Interviewer: The target is a DUF2442 domain-containing protein from Streptomyces: MEHAPIVVHRIAPSGGRRVTIRVGGTETVLGVAHKDADLIEFLRRVELPDPDELVFGDSTAIEWQADGPHVYEAEDEPPPADLP

The starting nanobody, numbered sequentially along its chain, is: EVQLLESGGGEVQPGGSLRLSCAASGFAFSKNVMSWYRQAPGKQREWVSTIFASGFTLYAESVKGRFTISRDNAKNTLYLQMSSLRAEDTAVYYCAKDRPPSDVSDEYLLKPDYWGQGTLVTVKP

Predicted structure:
């Protein structure tokens, strides 16, 4: 239905996003992704077909929680360049 | 015809070890994702561990560090090495052949196509 088998969780305070997989009614961790290439590798390890297309296409296999797709680090705002 | 035959179950004391085996036939074993499930009395069957064709492994949190899944493609055999066994590990353990993860609309990535008959593991109180 609308439950995606792959969940990319919110960006962690330590950076990166925990990636989990739903198996047999439970959820287990694949790893922490810091870039799209990491996520693609996790999907390849669980033998999903066409992992590039899953990550970059309009697939419903991946649920991006909170922080939207393809972003893996909290935005660091530098101090204002024009300090008074 | 797909056949899965589990063995190696028995009674064991807490902290003990057992090795379960699953002899597989009727399909290309080396190309298939294989899993162990278990069902304790009065409970639903629960996922324990999966090994992928590539050799990548996943474990339920309740068994991480205590159980090791492995496979021998030359013998078409799946294994589960269980150690540090606890009373809550008492269950019938089932070998499963999973269908390929190609149906992204399912709630679960992996679904068993076929099951063995199970082997009983009893951890004495």
């Amino acid at each position: 239905m609308e439950h995606a088998p792959i969940v990319v969780h919110r960006i962690a305070p330590s950076g990166g996003r925990r990636v989990t997989i739903r198996v047999g009614g439970t959820e287990t961790v694949l790893g922490v992704a810091h870039k799209d290439a990491d996520l693609i590798e996790f999907l390849r390890r669980v033998e999903l077909p066409d992992p590039d297309e899953l990550v970059f296409g309009d697939s419903t296999a991946i649920e991006w929680q909170a922080d939207g797709p393809h972003v893996y680090e909290a935005e660091d705002e530098p101090p204002p360049a024009d300090l008074p | 015809e797909v056949q899965l035959l589990e063995s190696g179950g028995g009674e064991v004391q807490p902290g003990g070890s057992l090795r379960l085996s699953c002899a597989a036939s009727g399909f290309a074993f080396s190309k298939n994702v294989m899993s162990w499930y278990r069902q304790a009395p009065g409970k639903q069957r629960e996922w324990v561990s999966t090994i992928f064709a590539s050799g990548f492994t996943l474990y339920a949190e309740s068994v991480k560090g205590r159980f090791t899944i492995s496979r021998d493609n030359a013998k078409n055999t799946l294994y589960l090495q269980m150690s540090s066994l606890r009373a809550e590990d008492t269950a019938v353990y089932y070998c499963a052949k999973d269908r390929p993860p190609s149906d992204v609309s399912d709630e679960y990535l992996l679904k068993p196509d076929y099951w063995g008959q199970g082997t009983l593991v009893t951890v004495k109180p």

Designer: Every structure and effect on binding here comes from computation, not experiment.

Interviewer: With S54E/Y108S, does the binder become less sticky?

Designer: Yes, far less, by prediction. Binder S54, in CDR2, makes a backbone hydrogen bond to target E47, and Y108, in CDR3, rests on target G24 and G25. A glutamate might repel E47, but the variant cannot be placed reliably.

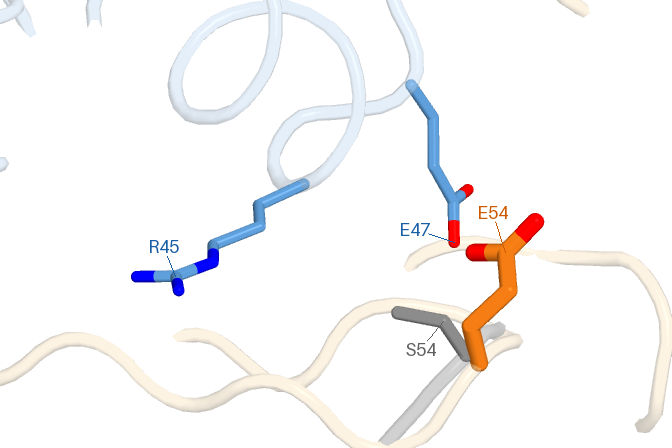
S54E overlaid on the earlier pose, with the old side chain gray, the new orange, and target R45 and E47 blue. Only one of the repeated predictions is pictured each time, with dashes for its possible hydrogen bonds; the text counts only contacts that most of the models share.

Interviewer: Would ordering S105N/Y108S give me a better binder?

Designer: Yes, a better predicted binder. N105 hydrogen-bonds to target T60, replacing a backbone bond with target M1. The smaller S108 meets target V23 and bonds to G24's backbone. This becomes the template for further replacements.

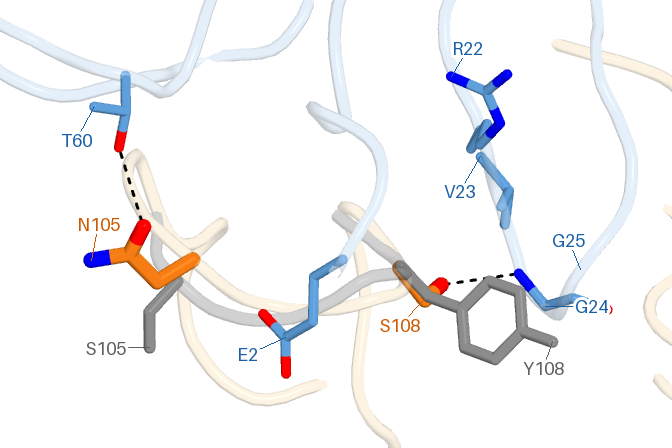
S105N/Y108S near target V23, G24 and T60.

Interviewer: How's binding affected by S54T/L109I?

Designer: Positively, in the model. T54 keeps a hydroxyl, adds a methyl, bonds to target R45's backbone and leans on E47. In CDR3, I109 adds target I21 to its hydrophobic neighbors V46 and L48. Either could help, and both stay.

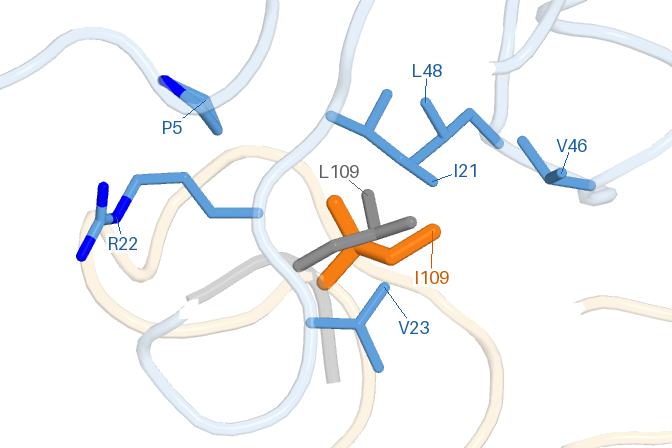
L109I among target I21, V46 and L48.

Interviewer: Does S102D/S108E make it less sticky?

Designer: Yes, predicted binding weakens, so the template stands. E108 bonds to the backbone of target G24 and G25, but D102 finds no lasting partner, and binder D103 leaves target L54 and A61. Those losses may outweigh the gains.

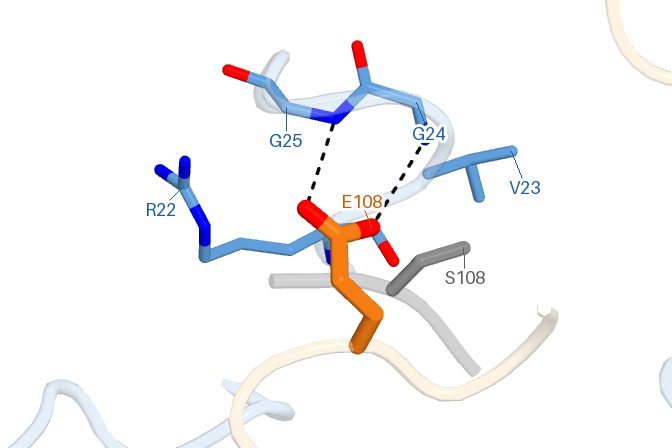
S108E beside target R22, G24 and G25.

Interviewer: Would T54K/S108V be a better order?

Designer: No, it is predicted to be worse. K54 loses the bond to target R45's backbone, and V108 the bond to target G24's. Both replacements remove short hydroxyl side chains suited to reaching a backbone, and neither stays.

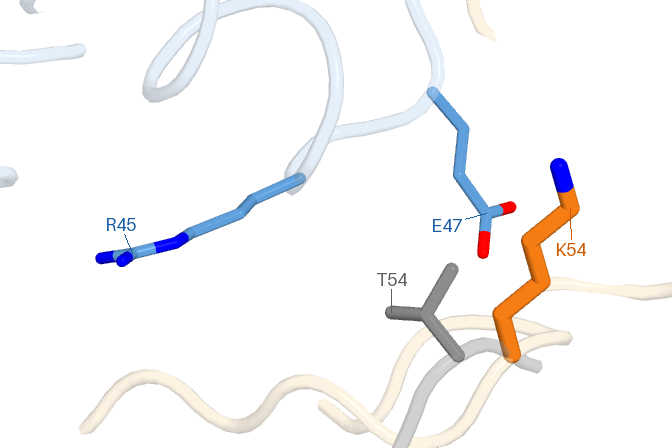
T54K beside target R45 and E47.

Interviewer: How does D106Y/L110Y affect binding?

Designer: Positively, by prediction, and both join the template. The pose shifts. Binder D106 sits near the like-charged target E2, whereas Y106 lies against target P5, T60 and A61. Binder L110 meets only target V23; Y110 also covers P5, I21 and V46, bonds to V46's backbone and pairs backbones with G24. The rings probably suit this largely nonpolar surface.

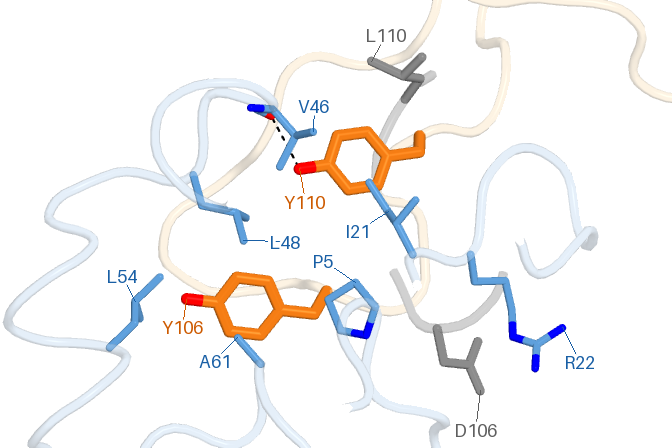
D106Y/L110Y with target P5, I21, V46 and A61.

Interviewer: Is the P101V/I109Y variant less sticky?

Designer: Yes, far less in the model, so it is dropped. In CDR3, V101 loses proline's contact with target E47. Y109 reaches target L48, but the pose moves and binder Y106 leaves target T60 and A61, perhaps displaced by the added bulk.

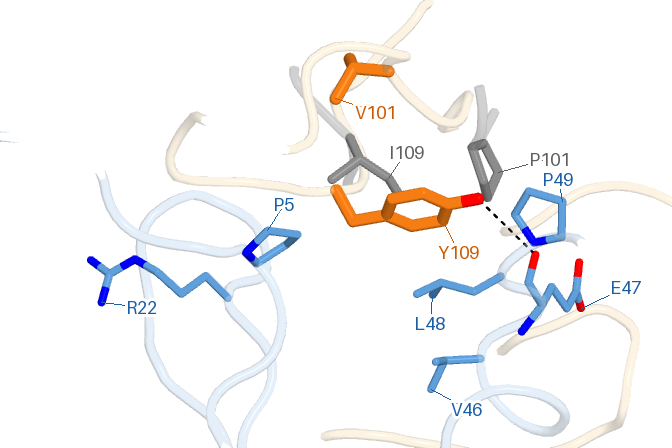
P101V/I109Y near target P5, E47 and L48.

Interviewer: Would P101Y/Y110F give me a better binder?

Designer: No, a much worse one is expected. Y101 only grazes target L48. In a shifted pose, F110, lacking the hydroxyl, retains just target V23 from tyrosine's broad footprint. The template stays.

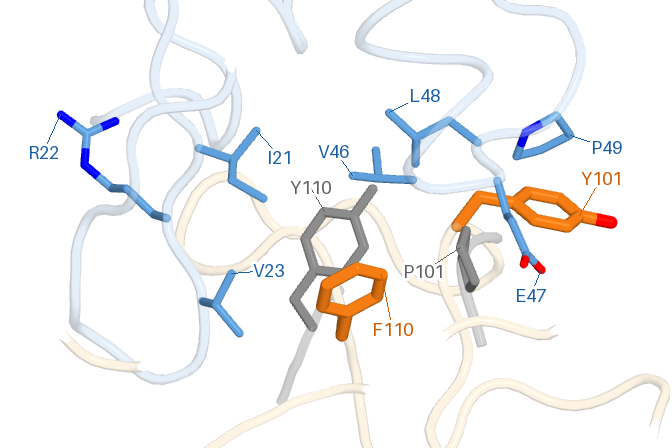
P101Y/Y110F near target V23, V46 and L48.

Interviewer: What does K31H/Y59S do to binding?

Designer: It hurts greatly, by prediction, and neither stays. H31, in CDR1, loses a faint contact with target E47, while S59, in CDR2, gains a backbone bond to target T28. These local changes hardly explain the drop, though binder Y37, P101 and Y110 also lose contacts.

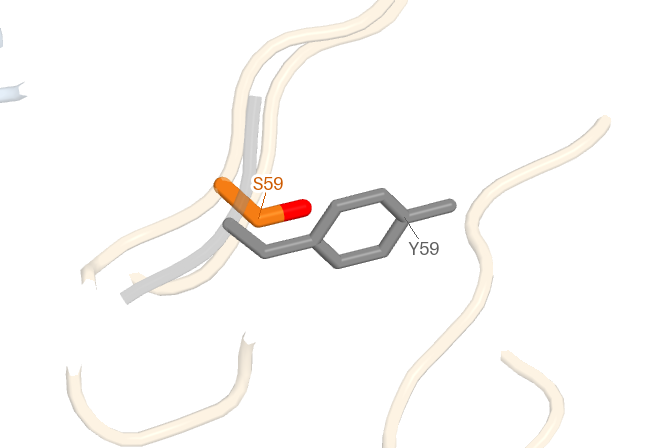
Y59S, with no target residue near enough to draw.

Interviewer: With Y106L/E107D, does stickiness fall?

Designer: Yes, steeply in the model. L106 touches target A4 instead of P5, T60 and A61, and the shorter D107 scarcely reaches target E2. Binder Y110 also loses its backbone pairing with target G24. Any relief of charge repulsion seems insufficient, so the template holds.

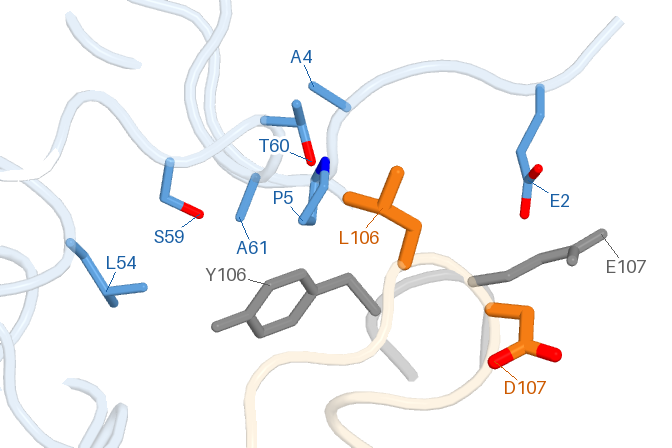
Y106L/E107D with target E2, A4, P5, T60 and A61.

Interviewer: Would ordering Y106L/Y110S improve on what I have?

Designer: No, it is computed to be far worse and is set aside. L106 finds target P5, I21 and L48, but S110 merely brushes target G24. Serine offers a hydroxyl without the ring that apparently spans this patch.

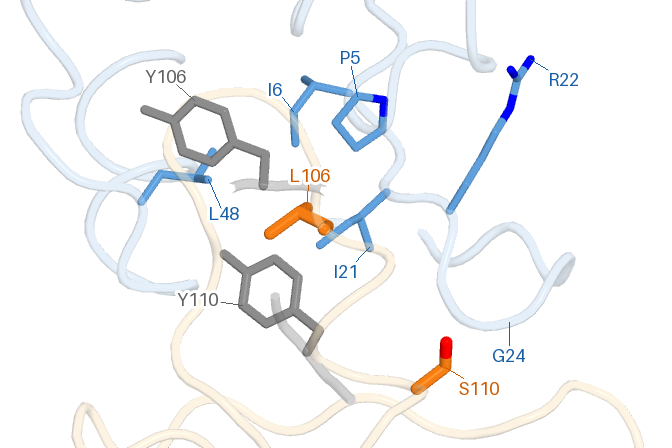
Y106L/Y110S near target P5, I21, G24 and L48, with the old binder overlaid on the new pose.

Interviewer: How's binding affected by V33I/S108E?

Designer: Positively, the prediction says, and both enter the template. In CDR1, I33 is a carbon larger and settles against target E47, which valine only skims. Binder position 108 has no stable contact before or after. That suggests I33 helps, though the trial doesn't isolate it.

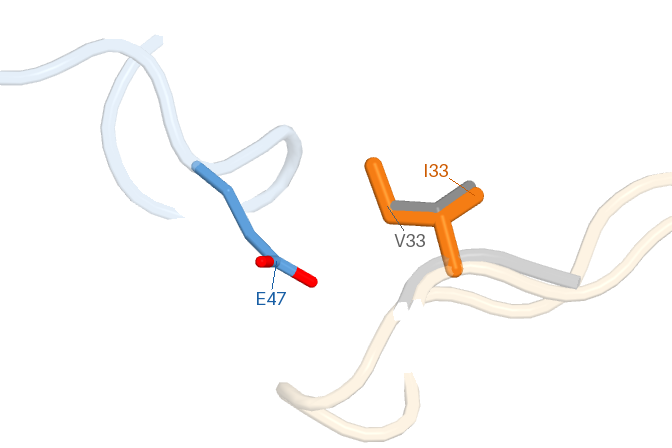
V33I beside target E47.

Interviewer: Does I109L/Y110F leave it less sticky?

Designer: Yes, far less, as modelled. L109 gives up isoleucine's contact with target P5. F110 keeps target I21 and V23 but loses V46 and the hydrogen bonds. Neither is kept.

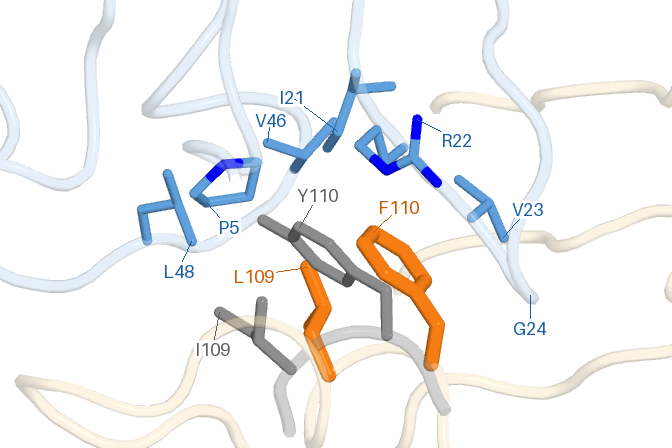
I109L/Y110F among target P5, I21, V23 and V46.

Interviewer: Would K31N/S102R get me a better binder?

Designer: No, a roughly equivalent one is predicted, so the template remains. Binder position 31 grazes target E47 either way. The longer R102 rests on target P49 without evident benefit.

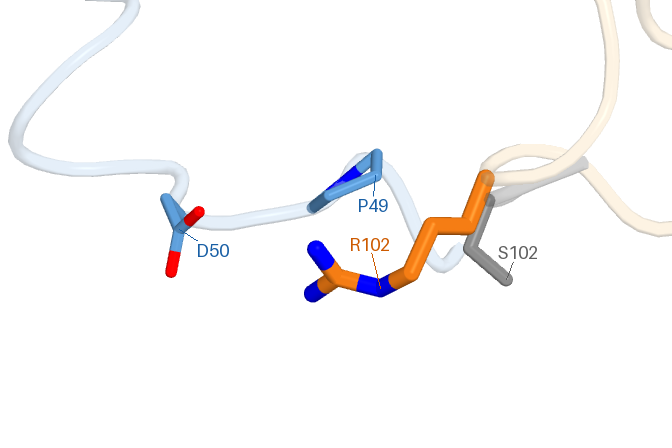
S102R near target P49 and D50.

Interviewer: How does binding respond to Y106L/Y110F?

Designer: Very negatively in the model, so both are dropped. L106 hardly reaches target P5. F110 still covers target I21, V23 and V46 but lacks tyrosine's hydrogen bonds, and framework Y37 and W47 lose contacts too.

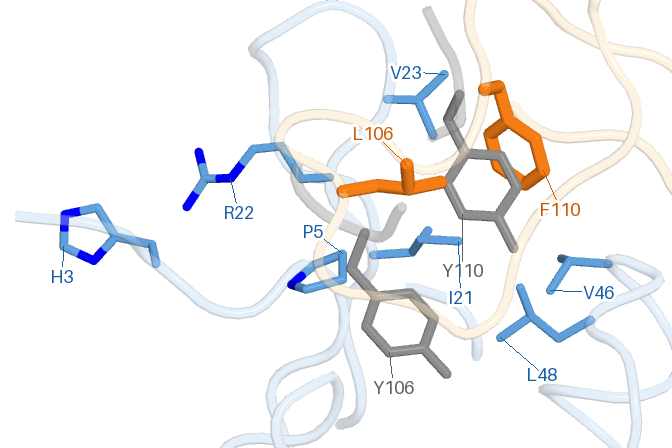
Y106L/Y110F with target P5, I21, V23 and V46.

Interviewer: Is F56Y/Y110F less sticky?

Designer: Yes, predicted binding falls sharply, and neither stays. In CDR2, Y56 keeps target R45 and V46 but loses L30, perhaps a poor neighbor for a hydroxyl. F110 again loses the bonds to target G24 and V46.

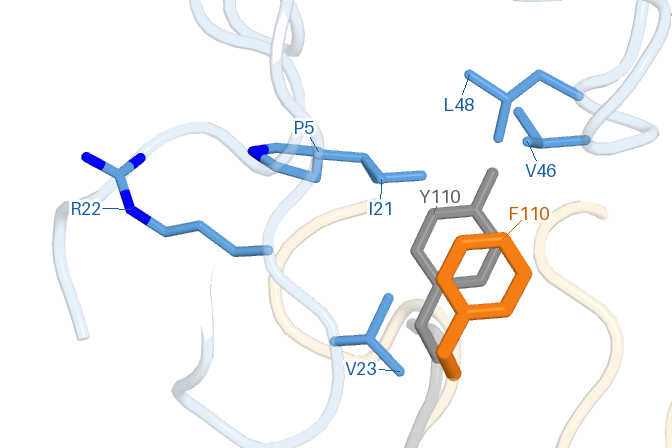
Y110F among target I21, V23 and V46.

Interviewer: Would ordering T54V/Y106R do better?

Designer: No, far worse, by prediction. V54 has threonine's shape without its hydroxyl, and trades the bond to target R45 for a backbone bond to E47. R106 forms a salt bridge with target E2 but abandons P5, T60 and A61. The template is unchanged.

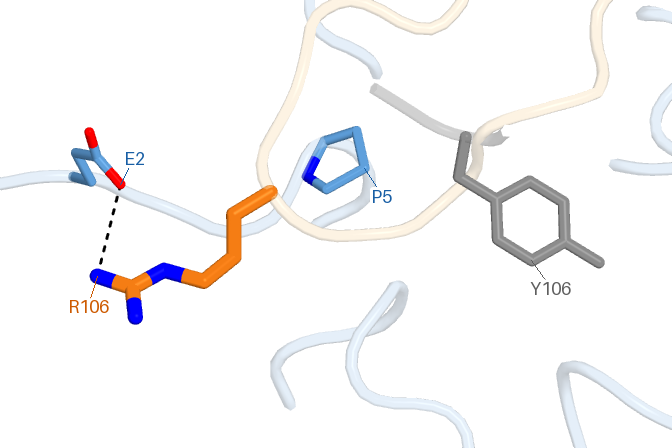
Y106R near target E2 and P5, with the old binder overlaid on the new pose.

Interviewer: Which design comes out best?

Designer: The one carrying V33I/S54T/S105N/D106Y/Y108E/L109I/L110Y, with a confidently modelled interface and far better predicted binding than the start: EVQLLESGGGEVQPGGSLRLSCAASGFAFSKNIMSWYRQAPGKQREWVSTIFATGFTLYAESVKGRFTISRDNAKNTLYLQMSSLRAEDTAVYYCAKDRPPSDVNYEEIYKPDYWGQGTLVTVKP

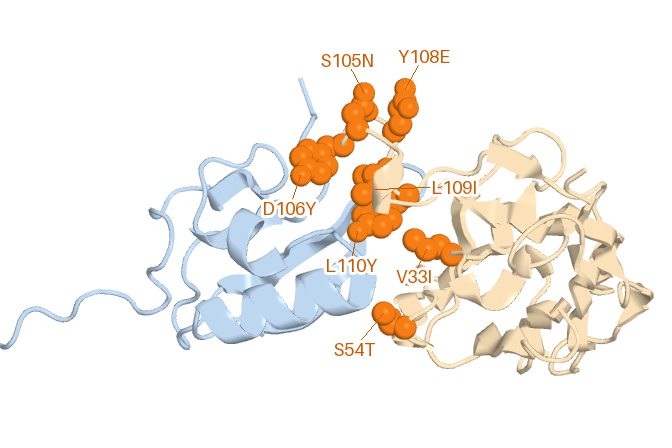
The final complex, target pale blue and binder pale orange, with side chains differing from the start as orange spheres.

Interviewer: What does this target want from a binder?

Designer: The predictions favor nonpolar packing combined with hydrogen bonds to the target's backbone. In CDR3, that means tyrosine at 106 against target P5, T60 and A61, and tyrosine at 110 across target I21, V23 and V46, supported by binder P101 and I109. In CDR2, they favor threonine at 54 for target R45's backbone, with hydrophobic F52, F56 and L58 around target L30 and V46. Binder I33 meets target E47, while framework Y37 and W47 lie near target V23 and G24.

They disfavor losing either CDR3 tyrosine, even to phenylalanine at 110, removing the hydroxyl at binder 54, and replacing binder P101 or I109. Because every trial pairs its replacements, these individual preferences remain inferences.